# Reshaping a minibinder against a Leptospira beta-propeller repeat protein

The target is a beta-propeller repeat protein from Leptospira.

Target sequence: MAGQITQANGIASDSSGNIYLTGRASGNLDGQVLTGTQDLFVTKYDSGGNKQWTRLLGAAGISTTAYGVTSDGSGNLYTVGTTAGSLDGQTLTGTQDLFVVKYR

Starting binder: DEEVKRKLLAKFREVSKSGNWRAAKSARKLAKFLKKFLQSGGSDDPASMAAKFRNFFDDFKLRILDEQ

Co-folded model of the target and the binder:
């Protein structure tokens, strides 16, 4: 991960032993292209510690961070975090909004 | 497993000085309640989640995104 800053804020596991990390990235991560100033990331590892995939989510000029991650028993993954801008075209009501992102 | 989880968390643990610890704390709390809600058979549709967690969000606007 040379030349990239990645900060993990949350970790979870599922019943199959997979491990999920989430947080924020300030550069490209695992071949995923940074969209905003800082994007949230989610990275999956299998039970042996082998990285399976990484996903970023953000928007141009926006700082987005995940602070928690949870898995349901059906293979869905949810991240919870904050954004300092419009992820869906709406104006912020304060300096940050809370969000939940569902991944299938 | 737990050793792998501990090593990964330790490797990436560096707290950014974002200046909004209240929002971060609220997001972590929501993640814990969401886990319990879903494990108890709660629906993940936006209206059901909004109805369940409405009072938790008085200080922050909630957004629910369905990433494909």

All structures and outcomes here are model predictions, and none has been tested experimentally.

## The binder's second helix and C-terminal strand

The first mutant, N20K with A31L, shows no real change in predicted affinity. The swaps add a charge and a larger hydrophobic group to the second helix, but neither version settles convincingly on the target, so there are no contacts to interpret. The starting design remains the parent.

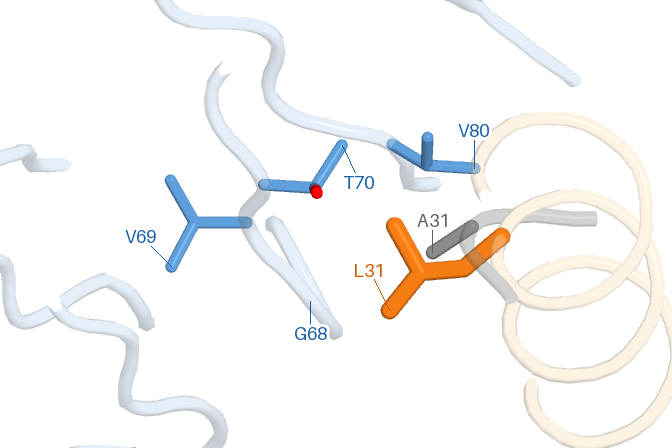
A31L near target G68, V69, T70 and V80, with the old side chain gray, the new one orange and target residues blue. Dashes in these pictures mark polar contacts in a single prediction; the text counts only contacts that most of the models share.

For L34F with L62M, the predicted verdict is destabilizing, and both are dropped. These are hydrophobic exchanges, in the second helix and the strand respectively. Placement is still uncertain, so contacts cannot explain the loss.

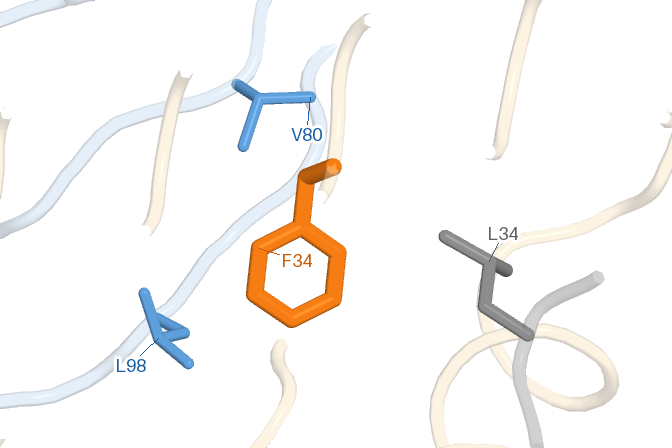
L34F near target V80 and L98, with the old binder laid onto the new pose.

With R63Q and D66E, modelled binding improves, and this mutant becomes the parent. A well-defined complex now appears, with the backbone of binder Q63 pairing with target L98 and V100 as in a beta sheet. Its side chain hydrogen-bonds to target D97 and the backbone of G85 and L87, while binder E66 rests against target K102. Glutamine, able to both donate and accept hydrogen bonds, plausibly suits this site, though the swaps share the credit.

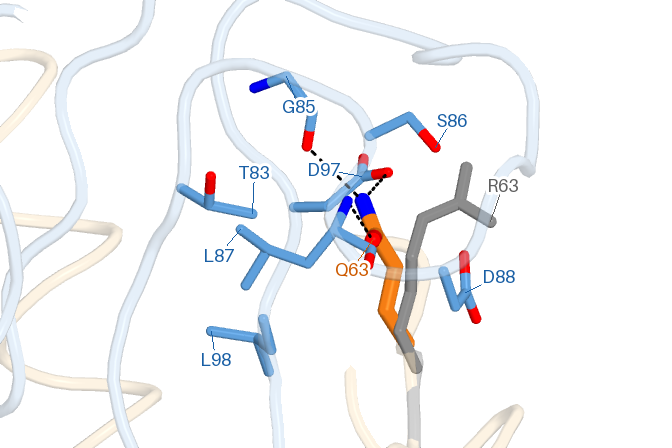
R63Q among target G85, L87, D97 and L98.

## Along the paired strands

F57I with E67A is predicted to make a much poorer binder, with no reliable placement. In the parent, binder F57 reaches from the loop before the strand to target L98, and binder E67 lies against target L57, V101 and Y103. Both swaps shrink a contacting side chain, so lost packing is a likely cause.

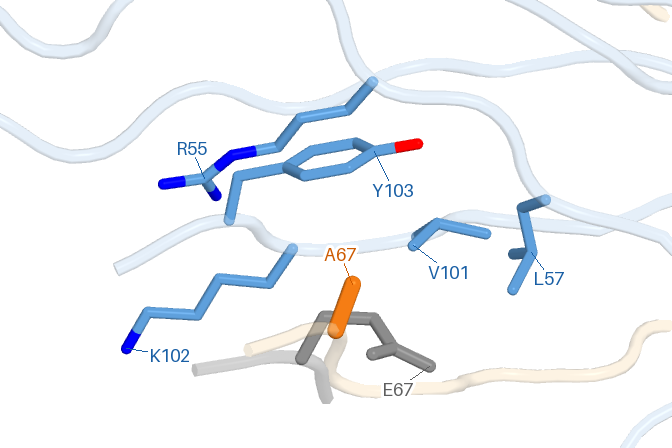
E67A beside target R55, L57, V101, K102 and Y103.

F60D with K61V brings a large loss in computed affinity, and the complex again becomes uncertain. The parent's F60 touches target L98, and its K61 pairs with that residue's backbone. Putting a carboxylate against a leucine looks costly, although the branched valine at the start of the strand may contribute.

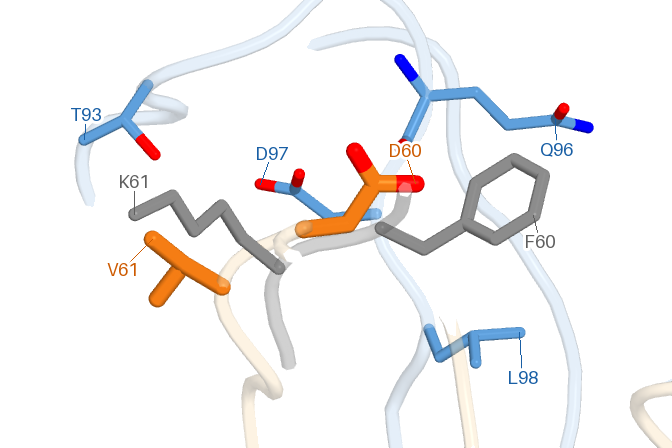
K61V and F60D near target T93, Q96, D97 and L98.

The prediction for L30F with F57L is strongly destabilizing, leaving no dependable binding mode. Binder L30 had fitted against target V80 and L98, with binder F57 also meeting L98. Both replacements are hydrophobic, which suggests that shape matters too. F57 has now been replaced in two losing mutants, but never alone.

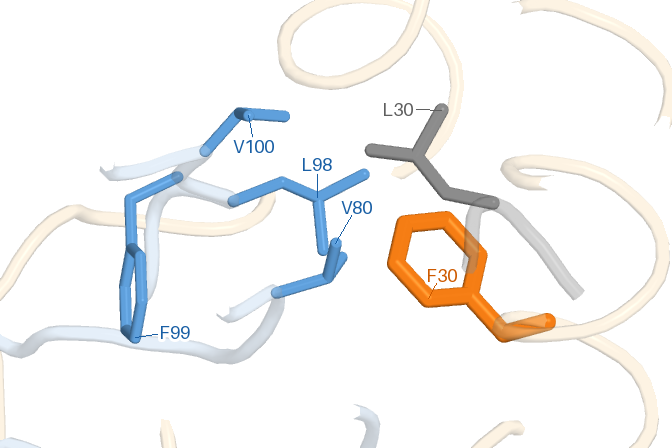
L30F near target V80, L98 and V100, with the mutant laid onto the parent's pose.

## The helix against the target's sheet

Modelled binding deteriorates sharply after A27V and R28V, and the docking becomes unclear. In the parent, binder A27 sits against target Y67 and G81, and binder R28 leans on Y67. An alanine facing a glycine allows a very close approach, which valine may obstruct. Adjacent valines are also less favorable in a helix.

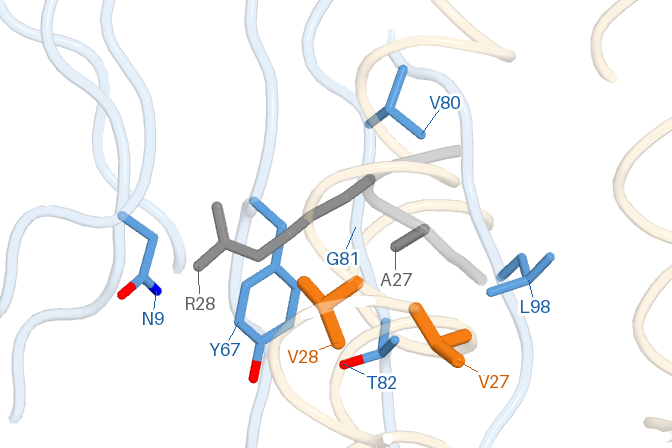
A27V and R28V by target Y67, V80 and G81, with the mutant laid onto the parent's pose.

A31H with K61G is expected to bind better, and both swaps are carried forward. Binder A31 touched only target V80, whereas histidine spreads over G68, V69, T70 and V80 and hydrogen-bonds to the V69 backbone. Its flat, polar ring seems well matched to this shallow surface. Binder G61 keeps the pairing with target L98 and adds a backbone hydrogen bond to D97, perhaps helped by glycine's flexibility.

Farther along the strand, binder Q63 and L65 gain contact with target Q90, and binder I64 with V100. Binder L34 and D44 lose their contacts with target V100 and K102, respectively.

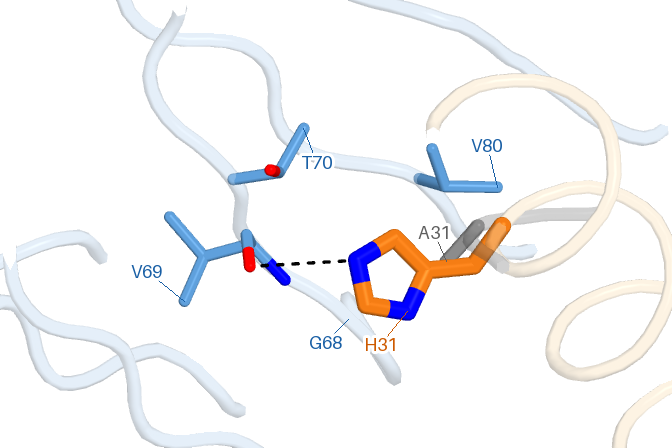
A31H against target G68, V69, T70 and V80.

R28N with L38Y causes a steep drop in predicted affinity and leaves the binder without a clear seat. The parent's R28 and L38 lie against target Y67 and Y78, respectively. Asparagine may be too short to cover the first ring, or tyrosine too bulky beside the second.

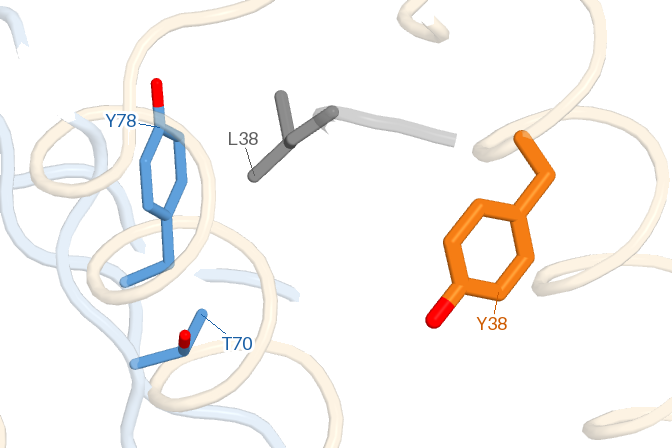
L38Y near target T70 and Y78, with the mutant laid onto the parent's pose.

## The strand's far end and the two helices

S16A with E67A is computed to be heavily destabilizing, and the model cannot place it reliably. Binder S16, in the first helix, had hydrogen-bonded to target Q7 and R24. Binder E67 had a salt bridge to target R55 and packing with L57, V101 and Y103, though it sat near the like-charged D88. This second loss involving E67A suggests that alanine is too small here, without isolating it.

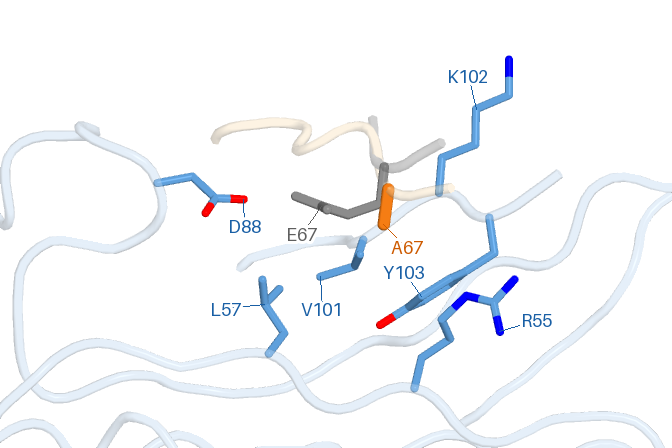
E67A among target R55, L57, D88, V101 and Y103.

After L8F and F12L, predicted binding falls a long way and the complex is no longer well defined. In the parent's first helix, L8 touches target Y45, and F12 touches target A8 and L21. Moving the aromatic ring by one helical turn could disturb these contacts or the binder's own core.

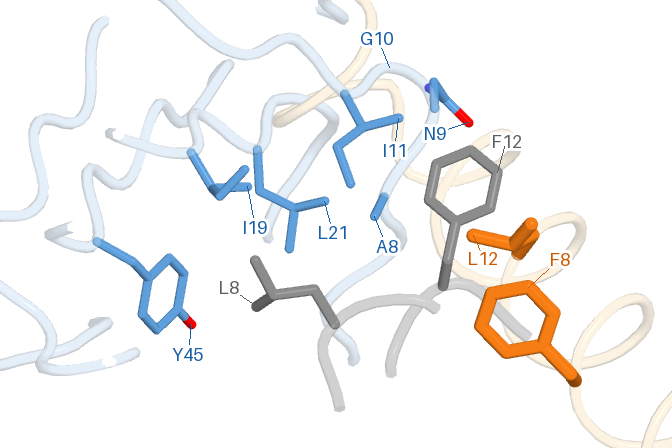
F12L and L8F near target A8, L21 and Y45, with the mutant laid onto the parent's pose.

A27N with R28F comes out as a far weaker predicted binder, with no settled orientation. Again the swaps alter the binder's contacts with target Y67 and G81. Phenylalanine could in principle stack on the tyrosine, but asparagine, like valine earlier, probably needs more room than position 27 offers. Both tests also changed binder R28, so this remains an inference.

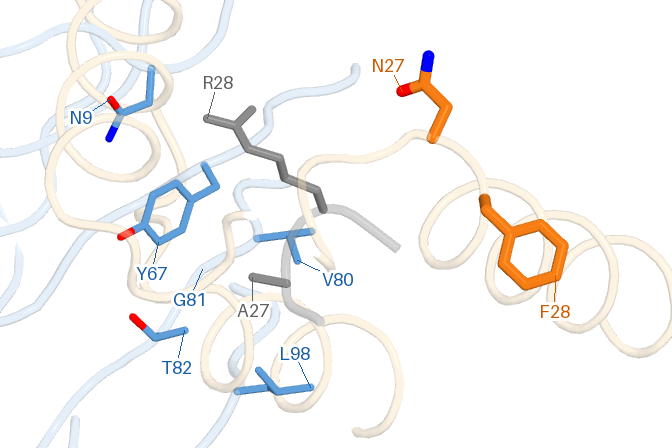
A27N and R28F by target Y67, V80 and G81, with the mutant laid onto the parent's pose.

K5E with E67L gives a gain in predicted affinity and becomes the parent. Binder K5 only grazed target I19, and E5 has no lasting contact. Binder L67 gives up the salt bridge to target R55 and the contact with L57, but keeps V101 and Y103 and now rests against D88 without charge repulsion. Its backbone pairs with target R104 as well as K102, and binder D44 and E66 pick up contacts with K102 and R104, respectively.

Taken with the alanine mutants, this suggests that position 67 needs bulk more than charge, although K5E may contribute to the gain.

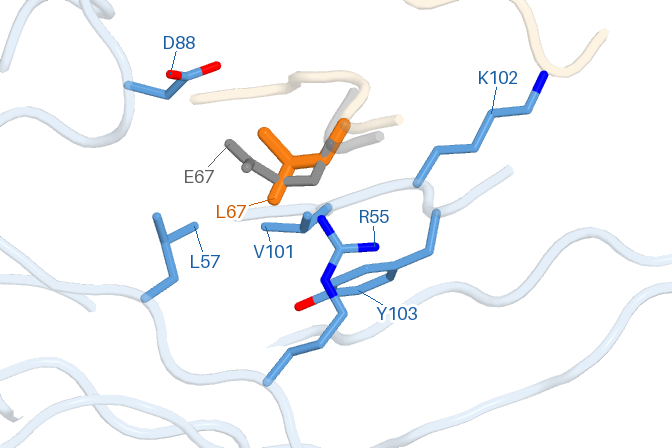
E67L among target R55, D88, V101, K102 and Y103.

## The strand's side chains and neighboring contacts

The computed verdict on N20T with E66P is severely destabilizing, and the docking loses definition. Binder N20 only brushed target Q96, whereas binder E66 made salt bridges to K102 and R104. Proline is the likelier culprit, since it removes that charge and probably distorts the strand between two residues that pair with the target.

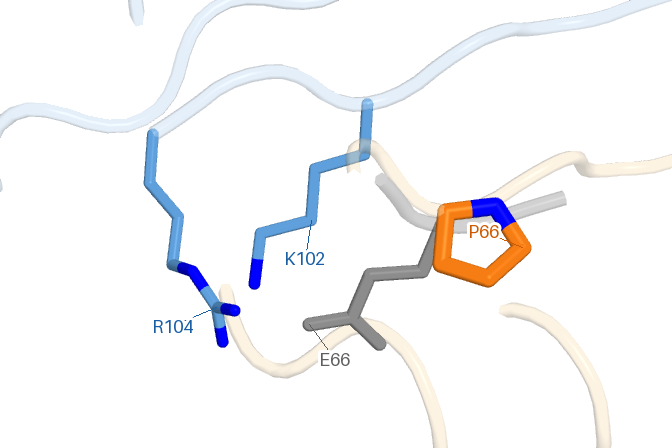
E66P beside target K102 and R104.

Modelled binding weakens with F60Y and Q63L, so the parent stays. Binder Y60 keeps target L98 and adds Q96, which binder A23 now also touches. Binder L63 retains the backbone pairing and lies against target D97 and F99, but loses the Q90 contact and the hydrogen bonds to G85, L87 and D97. The added packing apparently cannot repay those polar bonds, though the tyrosine's part is not separated out.

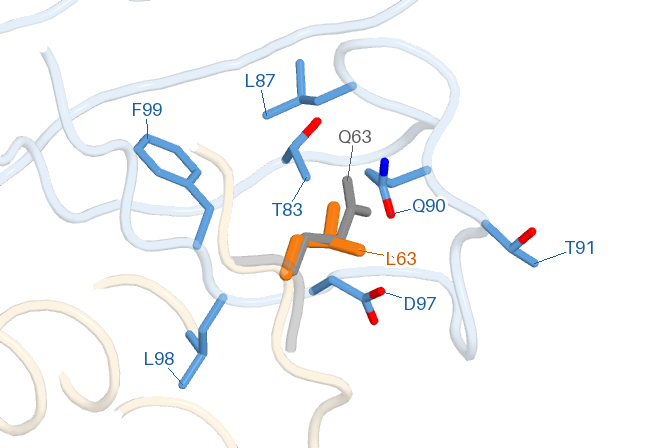
Q63L among target L87, Q90, D97, L98 and F99.

R28H with D44S is predicted to bind about as well as the parent and is not kept. Binder H28 makes only a glancing contact with target Y67. In the binder's loop, S44 loses the salt bridge to target K102 and the hydrogen bond to N76, but escapes the like-charged D72 and hydrogen-bonds to Y78 and K102. Binder M49 also reaches Y78. These trades may cancel, and neither original side chain appears indispensable.

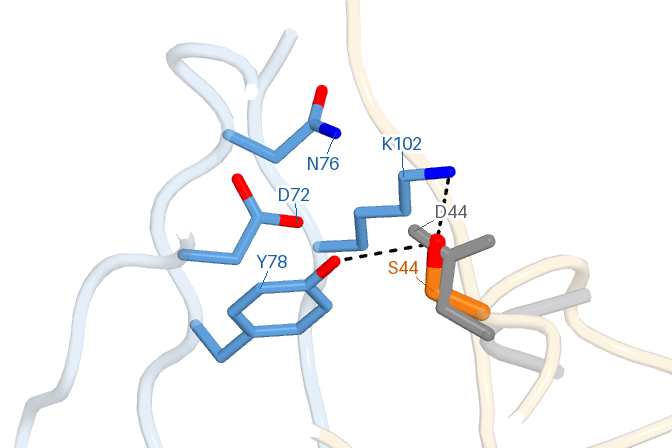
D44S near target D72, N76, Y78 and K102.

H31R with I64K produces a major loss in computed affinity, and no convincing complex remains. Binder H31 had covered target G68, V69 and V80 while bonding to the V69 backbone, and binder I64 had rested on V100. Both swaps put long, charged side chains against largely nonpolar surface, where shedding water would probably be expensive.

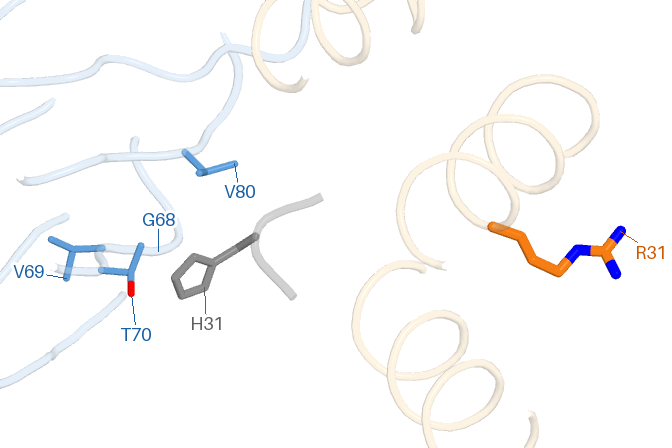
H31R near target G68, V69, T70 and V80, with the mutant laid onto the parent's pose.

L8F with L65V is predicted to stabilize binding, and both swaps are kept. Binder position 8 has no persistent target contact before or after. Binder V65 preserves packing with target L87, D88 and V101 and backbone pairing with V100 and K102, but loses Q90. Binder L34 regains target V100, while binder E66 loses its packing against R104.

The contacts do not clearly explain the gain, though valine's preference for strands could help. Since L8F is tolerated here, F12L looks the more suspect half of their earlier pairing.

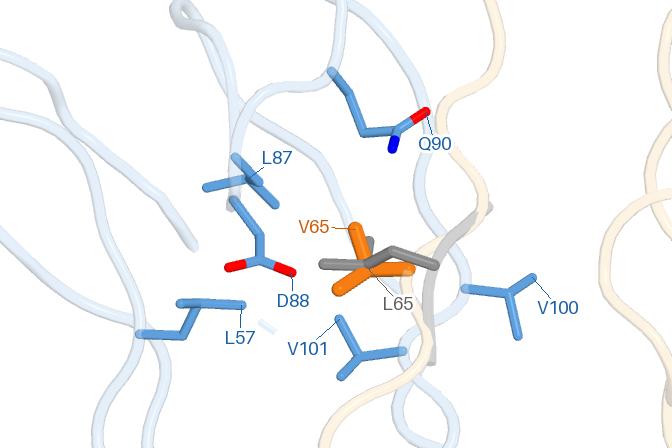
L65V among target L87, D88, Q90, V100 and V101.

## What the target asks of a binder

That last mutant is the best of the run, carrying K5E, L8F, A31H, K61G, R63Q, L65V, D66E and E67L. It has a well-defined modelled interface and is predicted to bind far better than the starting design.

Final binder: DEEVERKFLAKFREVSKSGNWRAAKSARKLHKFLKKFLQSGGSDDPASMAAKFRNFFDDFGLQIVELQ

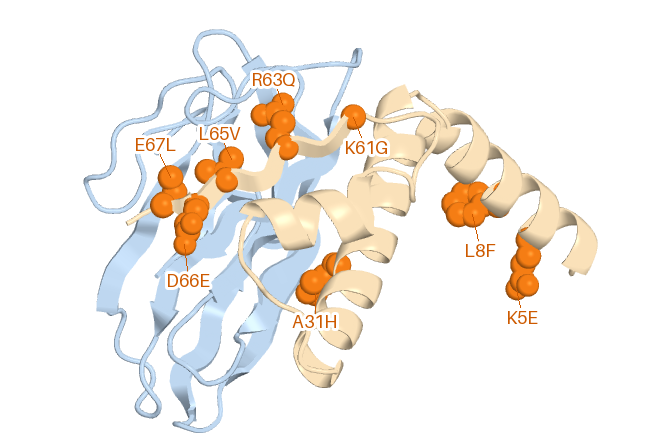
The final complex, with the target pale blue, the binder pale orange and side chains that differ from the start as orange spheres.

The predictions favor a binder strand, residues 61 to 67, paired with the target's backbone from L98 to K102. Because swaps came in pairs, the individual preferences are inferences. Glycine suits binder position 61, and glutamine at 63 supplies hydrogen bonds to target G85, L87 and D97. Hydrophobic side chains fit at 64, 65 and 67, covering target V100, L87, V101 and Y103, while glutamate at 66 complements target K102.

Beside the strand, the models favor a closely seated helix, with a small alanine at 27 over target G81 and histidine at 31 bonding to the target's V69 backbone. Binder leucines 30, 34 and 38 cover target V80, V100 and Y78, and binder phenylalanines 57 and 60 gather around target L98. Binder positions 28 and 44 allow some variation.

The predictions argue against extra bulk at binder positions 27 and 30, charges at 31, 60 or 64, smaller residues at 57 or 67, proline within the strand, and trading the hydrogen bonds at 63 for hydrophobic contact.